Designing a minibinder for an ArsR family regulator

The target, an ArsR family transcriptional regulator from Micromonosporaceae, or possibly one domain of it: MTIPVVASRADVQVAARLFHGLAEPTRLALLTVLLDGERTVTELVRAVGASQSGVSGHLACLRSCGLVTSSPGPGRSVRYRLASTSLHTLLRAAEELLADGGHPVTLCAEQGSQYL

The starting binder, 90 residues long: PSFPDKLKAEGEKMLRIGLKVLLLNGVSEEEAKKDLEEFKKEFFENIPTFPEGLDIDALAFDAVAIYIVNKFDLDAEKARKQLKELAKQN

The two are predicted to dock like this:
């Protein structure tokens, strides 16, 4: 006999926190830039066209969510990167879901141009 | 008290500590206050959608640390140590 498994409330809350971390356009744009490799704050500001204030706050949020990490770079630079390659898979799935609903987008441009 | 209101309050505390760190690192008081007020207005007063359950103290600390290190080209390890030490003193 197979009993269906209902996700626990605690597990659903953890997963919801992940999606809240992704649900802000600047944070999502930052993640898409980081798919192409690690970046400094200055490089991220330039790439997404947002203010340094906004990027700094969103990076703190992304790190608090466990989505990015950082390490020292050359000189005084600090370089940010994705915490897990699983984000690439997640963003591809989001592209496919949106395309199925009639809203095609490109989030994973570096290696994904051929799958759109 | 909502998560954004709690984060704003902790952010204001952390910004006052950030000012002290900037002064210790040779940034003029006028420039430090100007840039920190701009950061406060752009982020802490316009907090976007946030996941519930984040550590508010750590988030406010990290947001201020990332901002001042990059804006004023500080040594990240030194600046974070200074922020942590001064935060203990309130």
């Amino acid at each position: 006999m197979t009993i269906p498994v209902v996700a626990s409330r605690a597990d659903v809350q953890v997963a919801a926190r992940l999606f809240h971390g992704l649900a802000e356009p600047t944070r999502l744009a930052l993640l898409t830039v980081l798919l192409d490799g690690e970046r400094t704050v200055t490089e991220l500001v330039r790439a997404v066209g947002a203010s340094q204030s906004g990027v700094s706050g969103h990076l703190a949020c992304l790190r608090s969510c466990g989505l990015v990490t950082s390490s020292p770079g050359p000189g005084r630079s600090v370089r940010y990167r994705l915490a897990s390659t699983s984000l690439h898979t997640l963003l591809r799935a989001a592209e496919e879901l949106l395309a199925d609903g009639g809203h095609p987008v490109t989030l994973c441009a570096e290696q994904g141009s051929q799958y759109l | 008290p909502s998560f954004p209101d709690k984060l704003k309050a902790e952010g204001e505390k952390m910004l006052r500590i950030g000012l002290k760190v900037l002064l210790l690192n040779g940034v003029s008081e006028e420039e430090a206050k100007k840039d920190l007020e701009e950061f406060k207005k752009e982020f802490f007063e316009n907090i976007p959608t946030f996941p519930e359950g984040l550590d508010i103290d750590a988030l406010a600390f990290d947001a201020v640390a990332i901002y001042i290190v990059n804006k004023f080209d500080l040594d990240a390890e030194k600046a974070r140590k200074q922020l942590k030490e001064l935060a203990k003193q309130n």

The site centres on the target's helical stretch from Q52 to C65, rich in small side chains. Around it lie the target's helical R17, H20, G21, R27 and V41, loop residues E24, S51 and R76, and strand residues V78 and Y80. The binder meets it mainly with helices 2 and 3 and the loop between them. Every structure and change in binding here is computed, not measured. Each step is compared with the working design, the best so far.

1. Binder I66, in helix 3, packs against target S56, L59, A60 and Y80, and its neighbour Y67 against target S53 and S56. What happens to binding with I to E at position 66 and Y to Q at position 67? Result: It probably deteriorates sharply. No reliable pose emerges. Burying a charge and removing a ring could both be costly, so we keep the starting design.

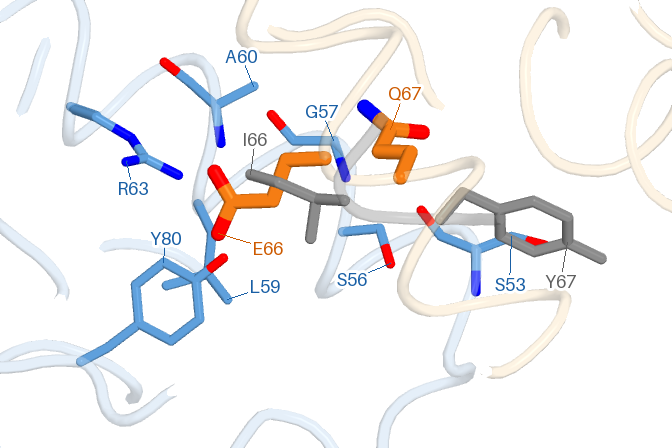
I to E at 66 and Y to Q at 67 near target S56, A60 and Y80, with old side chains gray, new ones orange and target residues blue. In every panel, a dashed line is a polar contact in that particular model; the discussion ignores those that don't recur across predictions.

2. Binder F39, in helix 2, rests on target S53, while loop residue E52 grazes target R17 and H20. What is the likely effect of F to V at position 39 with E to Q at position 52? Result: Likely a large loss. V39 still reaches S53, but Q52 makes no steady contact, and binder P48 leaves target E24 and H58. Either substitution could be responsible.

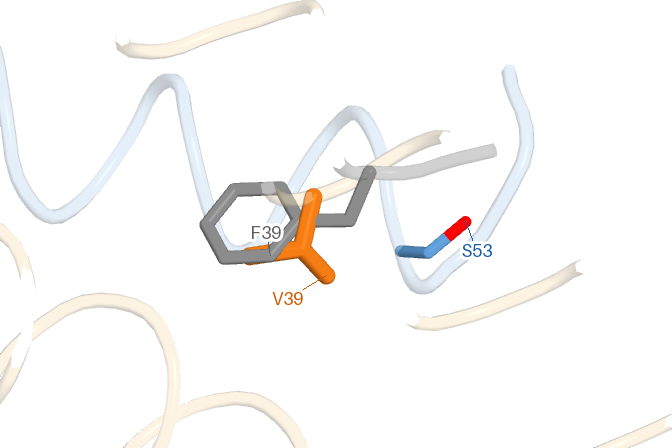
F to V at 39, with target S53.

3. Binder N70, in helix 3, packs on target V41 and Q52 and hydrogen bonds to target T42 and Q52. We need a binder at least as good as the working design; does N to D at position 70 clear that bar? Result: Yes, it is predicted to match it. D70 lets go of T42 but keeps V41 and a hydrogen bond to Q52, perhaps because its shape is so similar. With no gain, N70 stays.

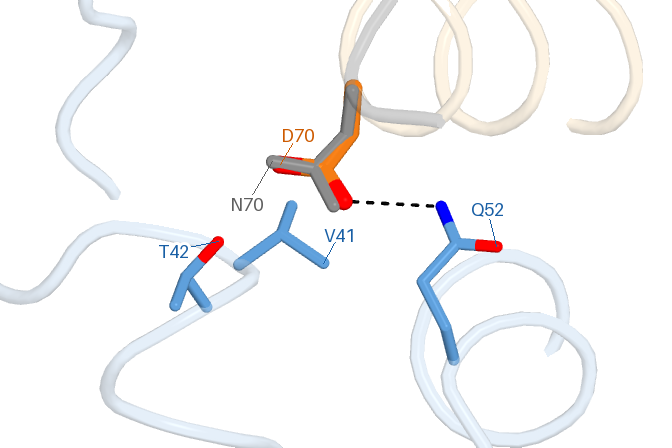
N to D at 70, with target V41, T42 and Q52.

4. Binder D62, in helix 3, touches target A60 and forms a salt bridge with target R63, which also lies near binder R80 in helix 4. Will D to L at position 62 and R to W at position 80 let the binder engage more strongly? Result: No, far less strongly, by prediction. The binder has no dependable placement. Losing the salt bridge may outweigh any relief from repulsion between the arginines, though the bulky tryptophan could also be at fault.

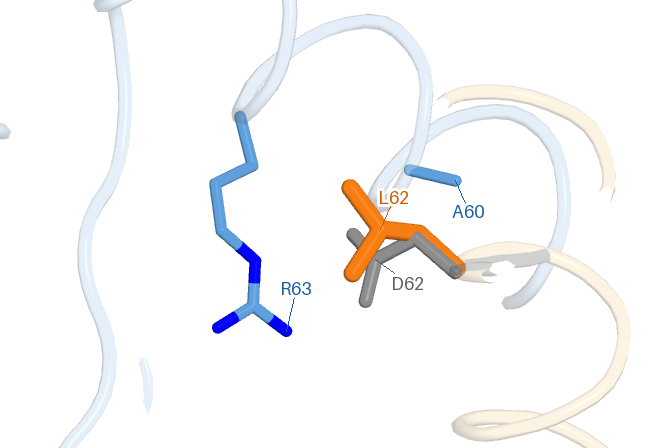
D to L at 62, with target A60 and R63.

5. Binder loop residue D73 makes a backbone hydrogen bond with target R76. Should we worry that D to E at position 73 might wreck binding? Result: No, it seems to leave predicted binding alone. E73 keeps the bond and the negative charge, so side chain length apparently matters little. The working design retains D73.

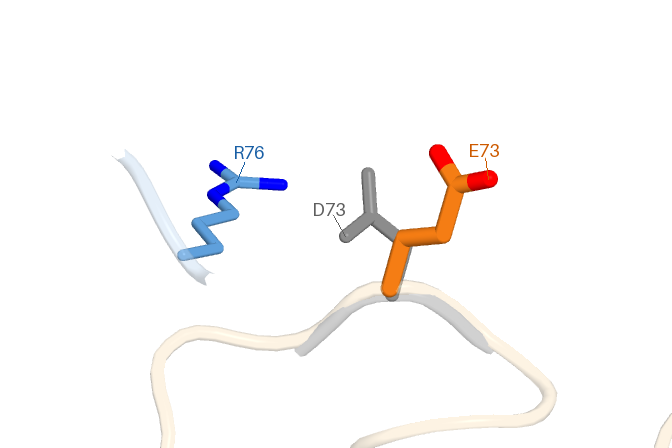
D to E at 73, with target R76.

6. Binder L59, in helix 3, lies against target A60 and C61, and loop residue L74 only brushes target R76. Is the binder worse after L to I at position 59 and L to K at position 74? Result: Yes, it is expected to bind much worse. I59 packs on target S64 instead, and K74 still hardly reaches R76. Altered branching may spoil the fit, or the lysine may be repelled by the arginine.

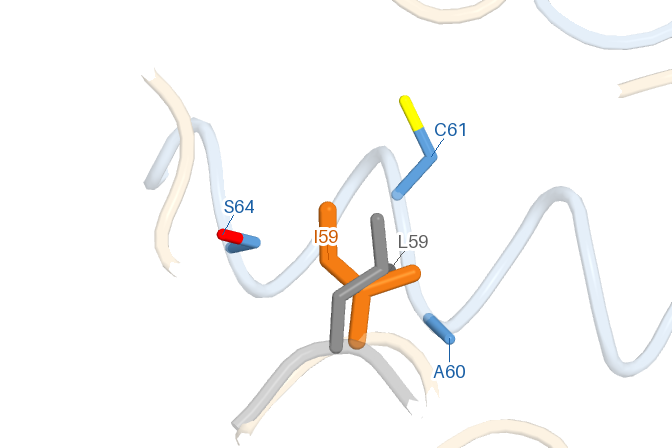
L to I at 59, with target A60, C61 and S64.

7. Binder L74 sits at the fringe of target R76. What happens to binding with L to E at position 74 alone? Result: It probably improves. E74 scarcely touches R76 either, though their opposite charges may attract at a distance. Elsewhere, binder N46 meets target H58, and binder T49 gains packing on target E24 and a hydrogen bond to target R27, while binder P48 leaves E24 and H58. The benefit may therefore be indirect. E74 enters the working design.

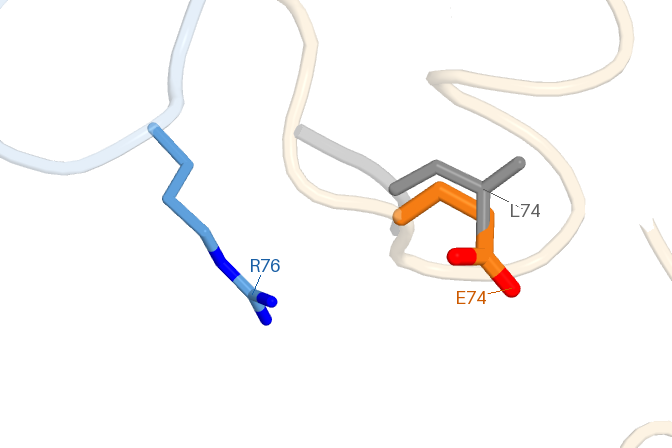
L to E at 74, with target R76.

8. Binder E42, in helix 2, hydrogen bonds to target S51 and the G54 backbone, and packs on target S53 and G54. Binder loop residue L54 covers target R17, S64 and C65. What is the likely effect of E to D at position 42 with L to E at position 54? Result: Likely a heavy loss. D42 bonds to S51 and S53, and E54 gains a salt bridge to R17 and a hydrogen bond to S64. However, binder P51 comes away from target G21 and C65, suggesting that the new polar links cannot repay the lost packing.

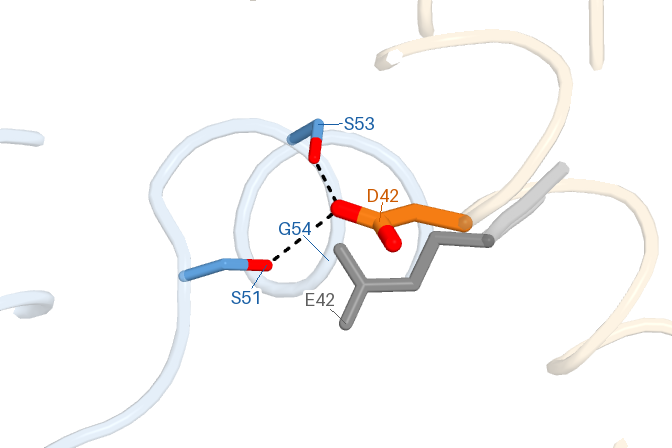
E to D at 42, with target S51, S53 and G54.

9. Binder N70 now packs on target V41 and makes a backbone hydrogen bond with target Q52. Does N to D at position 70 at least equal the present working design? Result: No, it is predicted to fall far short. No convincing pose is found, although this substitution was neutral in step 3. The contacts do not explain why, but tolerance evidently may change with the background, which now includes E74.

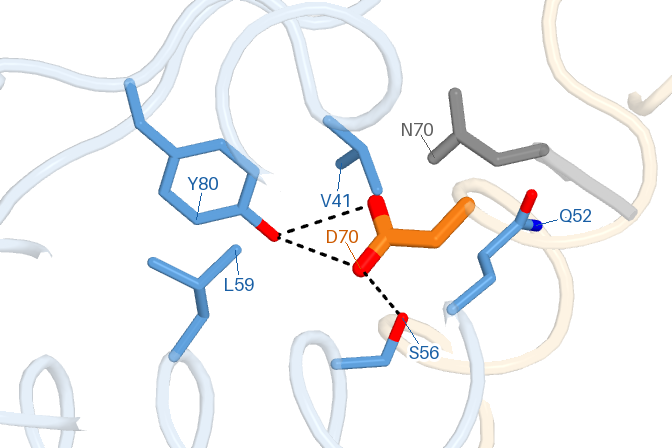
N to D at 70, with target V41, Q52 and Y80.

10. Binder E74 makes only glancing contact with target R76. Will E to Y at position 74 strengthen engagement? Result: No, modelled binding is much weaker. Y74 is just as peripheral, and two contacts from step 7 disappear: binder N46 with target H58, and binder T49 with target E24. This supports an indirect role for glutamate, so E74 remains.

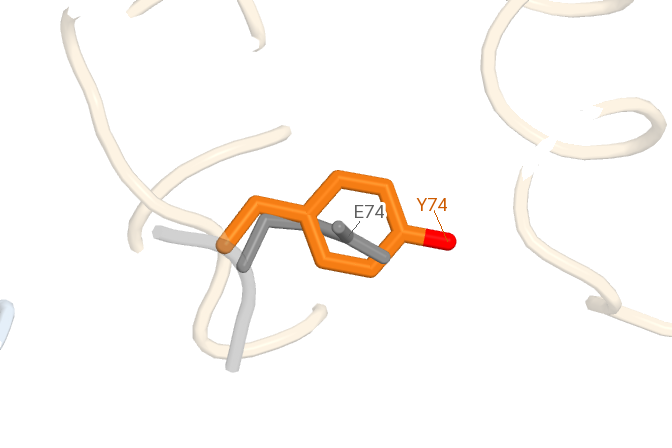
E to Y at 74, with no target residue close enough to draw.

11. Binder E42 reaches target S51, S53 and G54. Is there reason to fear E to T at position 42? Result: Yes, binding is predicted to worsen greatly. T42 keeps the bond to the G54 backbone and packs on target G54, G57 and H58, but misses S51. The pose shifts, moving binder F39 from target S53 to S56 and G57. Threonine is probably too short to hold the original alignment.

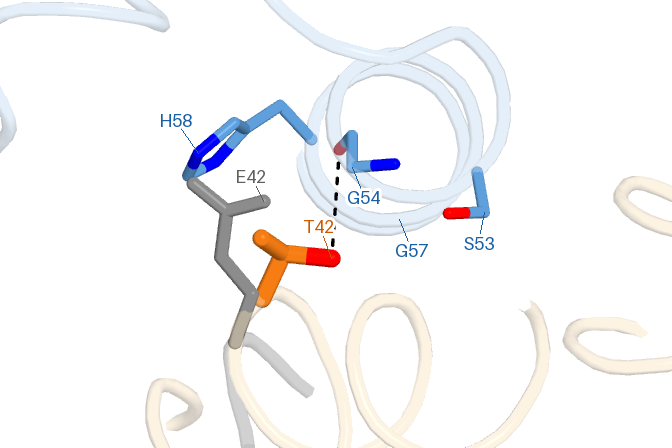
E to T at 42, with target S53, G54, G57 and H58.

12. Binder I66 nestles among target S56, L59, A60 and Y80. Does I to L at position 66 make a worse binder? Result: Yes, far worse in the prediction. The complex no longer settles into a credible arrangement. Leucine has the same size and similar greasiness but branches farther from the backbone, so this patch seems to select for shape.

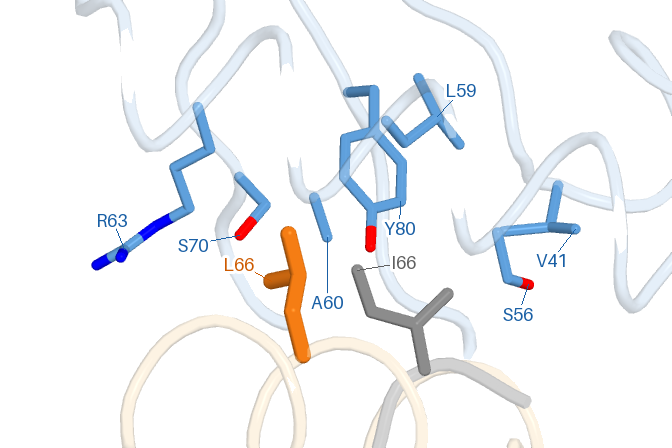
I to L at 66, with target S56, L59, A60 and Y80.

13. In helix 2, binder F39 leans on target S53 and binder F43 on target G57. What becomes of binding with F to T at position 39 and F to S at position 43? Result: It probably deteriorates severely. The pose becomes uncertain. Glycine leaves room for a ring to lie against the target helix, and small polar replacements presumably leave gaps, though we cannot apportion the loss.

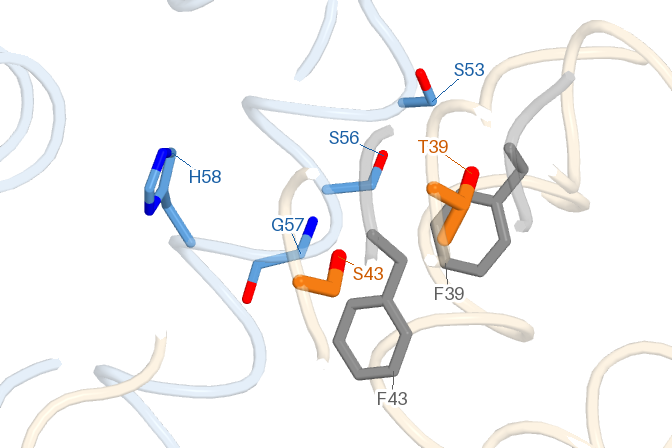
F to T at 39 and F to S at 43, with target S53 and G57.

14. Binder loop residue F50 packs on target C61, and binder D73 now has both a backbone hydrogen bond and a salt bridge with target R76. What should we expect from F to D at position 50 with D to F at position 73? Result: Likely a steep loss. No trustworthy pose results. The exchange puts charge where there was nonpolar packing and removes a charge partner for R76; either could hurt.

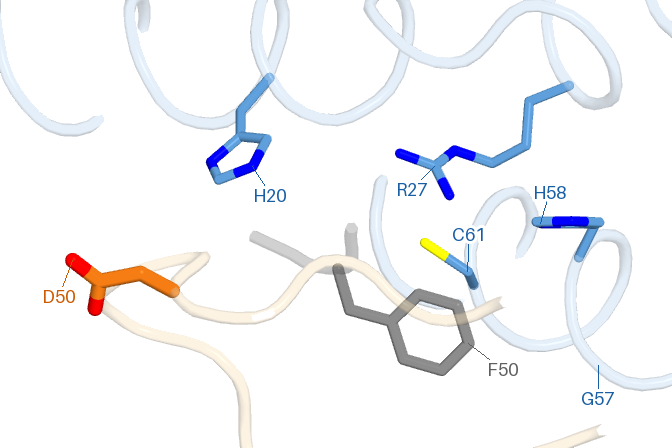
F to D at 50, with target H20, R27 and C61.

15. Binder F39 sits against target S53. Does F to V at position 39, now on its own, measure up to the working design? Result: No, it is predicted to fall well short. V39 hardly reaches S53, and the binder slides, with its E38 hydrogen bonding to target S51 and S53 as its E42 loses hold. The ring may help set the position of helix 2.

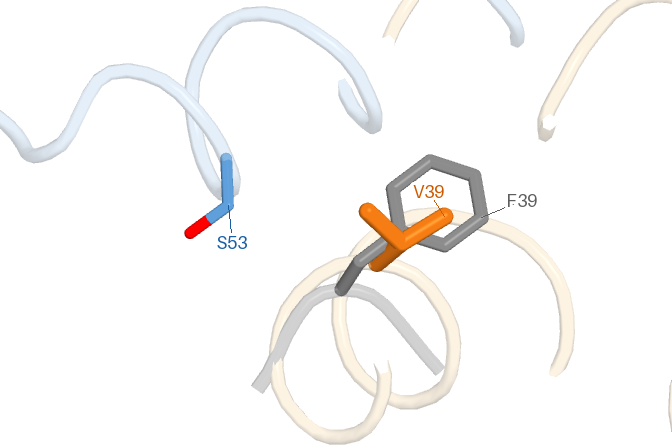
F to V at 39, with target S53.

16. Take the same contact, binder F39 on target S53. Will F to L at position 39 give stronger engagement? Result: No, it is computed to be much weaker. L39 does pack on S53, yet binder E42, N46 and T49 lose their packing on target S53, H58 and E24, respectively. With valine also losing, hydrophobicity alone seems insufficient; phenylalanine's size or flat face probably matters.

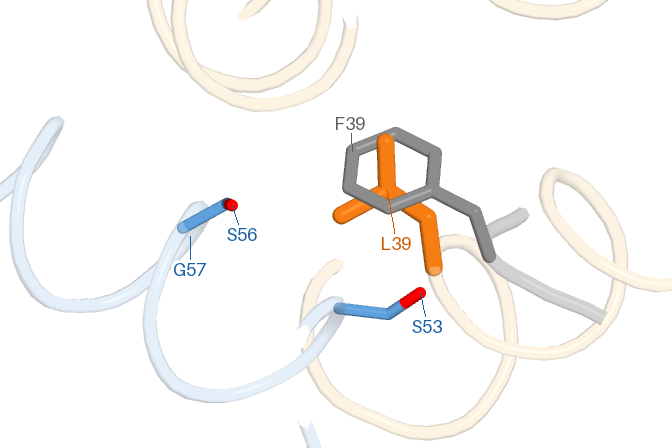
F to L at 39, with target S53, S56 and G57.

17. In helix 2, binder D35 has no lasting target contact, while binder N46 touches target H58. Should D to K at position 35 with N to I at position 46 worry us? Result: No, the pair should enhance predicted binding. K35 stays clear of the target, and I46 covers target G57 as well as H58. Broader nonpolar packing is a plausible reason, but neither substitution is tested alone. Both join the working design.

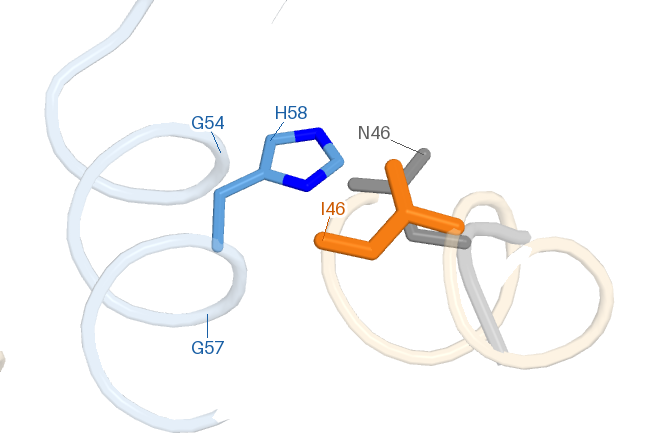
N to I at 46, with target G54, G57 and H58.

18. Binder I46 spans target G57 and H58, and binder E52 now makes a backbone hydrogen bond with target R17. Is the binder worse for I to T at position 46 and E to Q at position 52? Result: Yes, predicted binding is much worse. T46 touches only H58, while Q52 keeps the backbone bond. Binder Y67 and K71 also leave target S56 and Q52, respectively. Reduced nonpolar cover or the missing negative charge near R17 could be the cause.

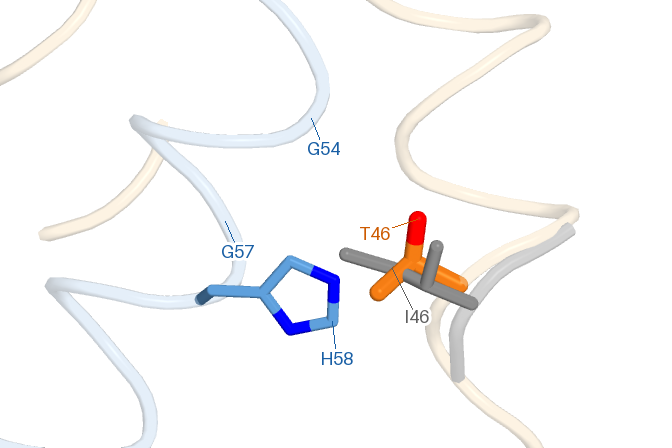
I to T at 46, with target G54, G57 and H58.

19. Binder D62 packs on target A60 and pairs with target R63, while binder E74 skirts target R76. How does binding respond to D to Y at position 62 and E to D at position 74? Result: It probably deteriorates drastically. The binder finds no well-defined seat. As in step 4, losing the partner of R63 is a suspect, though shortening residue 74 may contribute.

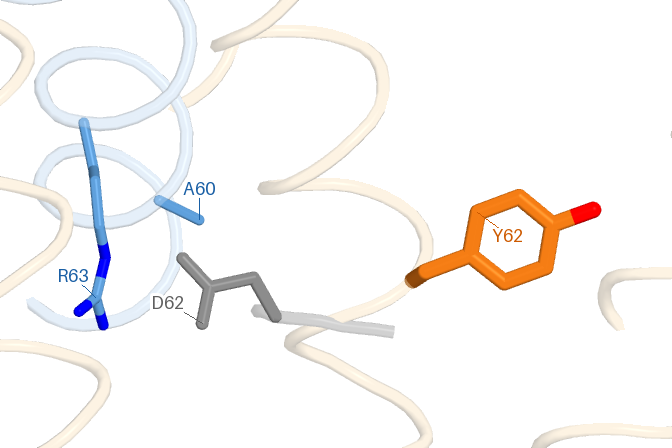
D to Y at 62, with target A60 and R63.

The best design comes from step 17 and carries D to K at position 35, N to I at position 46 and L to E at position 74. It has a confidently modelled interface and is predicted to bind far better than the start.

Its sequence: PSFPDKLKAEGEKMLRIGLKVLLLNGVSEEEAKKKLEEFKKEFFEIIPTFPEGLDIDALAFDAVAIYIVNKFDEDAEKARKQLKELAKQN

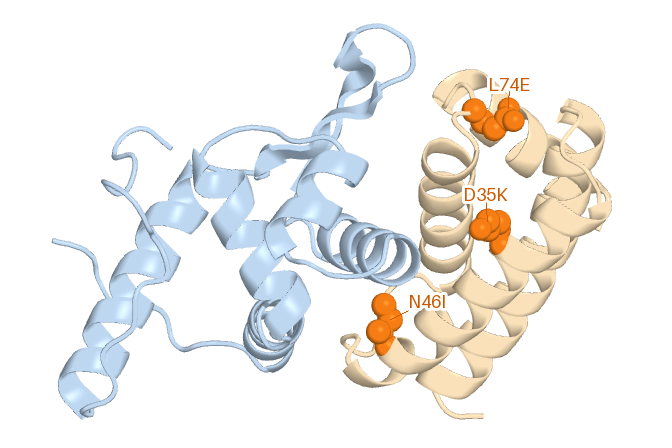
The final complex, with the target pale blue, the binder pale orange and side chains that differ from the start as orange spheres.

What, then, does this target want? The predictions favor closely fitted nonpolar side chains along its central helix. The clearest cases are binder F39 on target S53 and binder I66 among target S56, L59, A60 and Y80, where even leucine is a poor substitute. Combined substitutions, which give less direct evidence, favor keeping binder F43 and I46 over target G57, F50 on target C61, L54 by target C65, L59 on target A60, and Y67 on target S53 and S56.

Around that packing, the predictions favor a long glutamate at binder position 42 to reach target S51, and apparently an aspartate at 62 to pair with target R63. Near target R76, they favor glutamate at binder position 74, while 73 accepted either acid when tested. Asparagine is the safer choice at 70. They argue against shrinking the aromatic residues, trading packing for charge, and assuming that a substitution tolerated in one design will be tolerated in the next.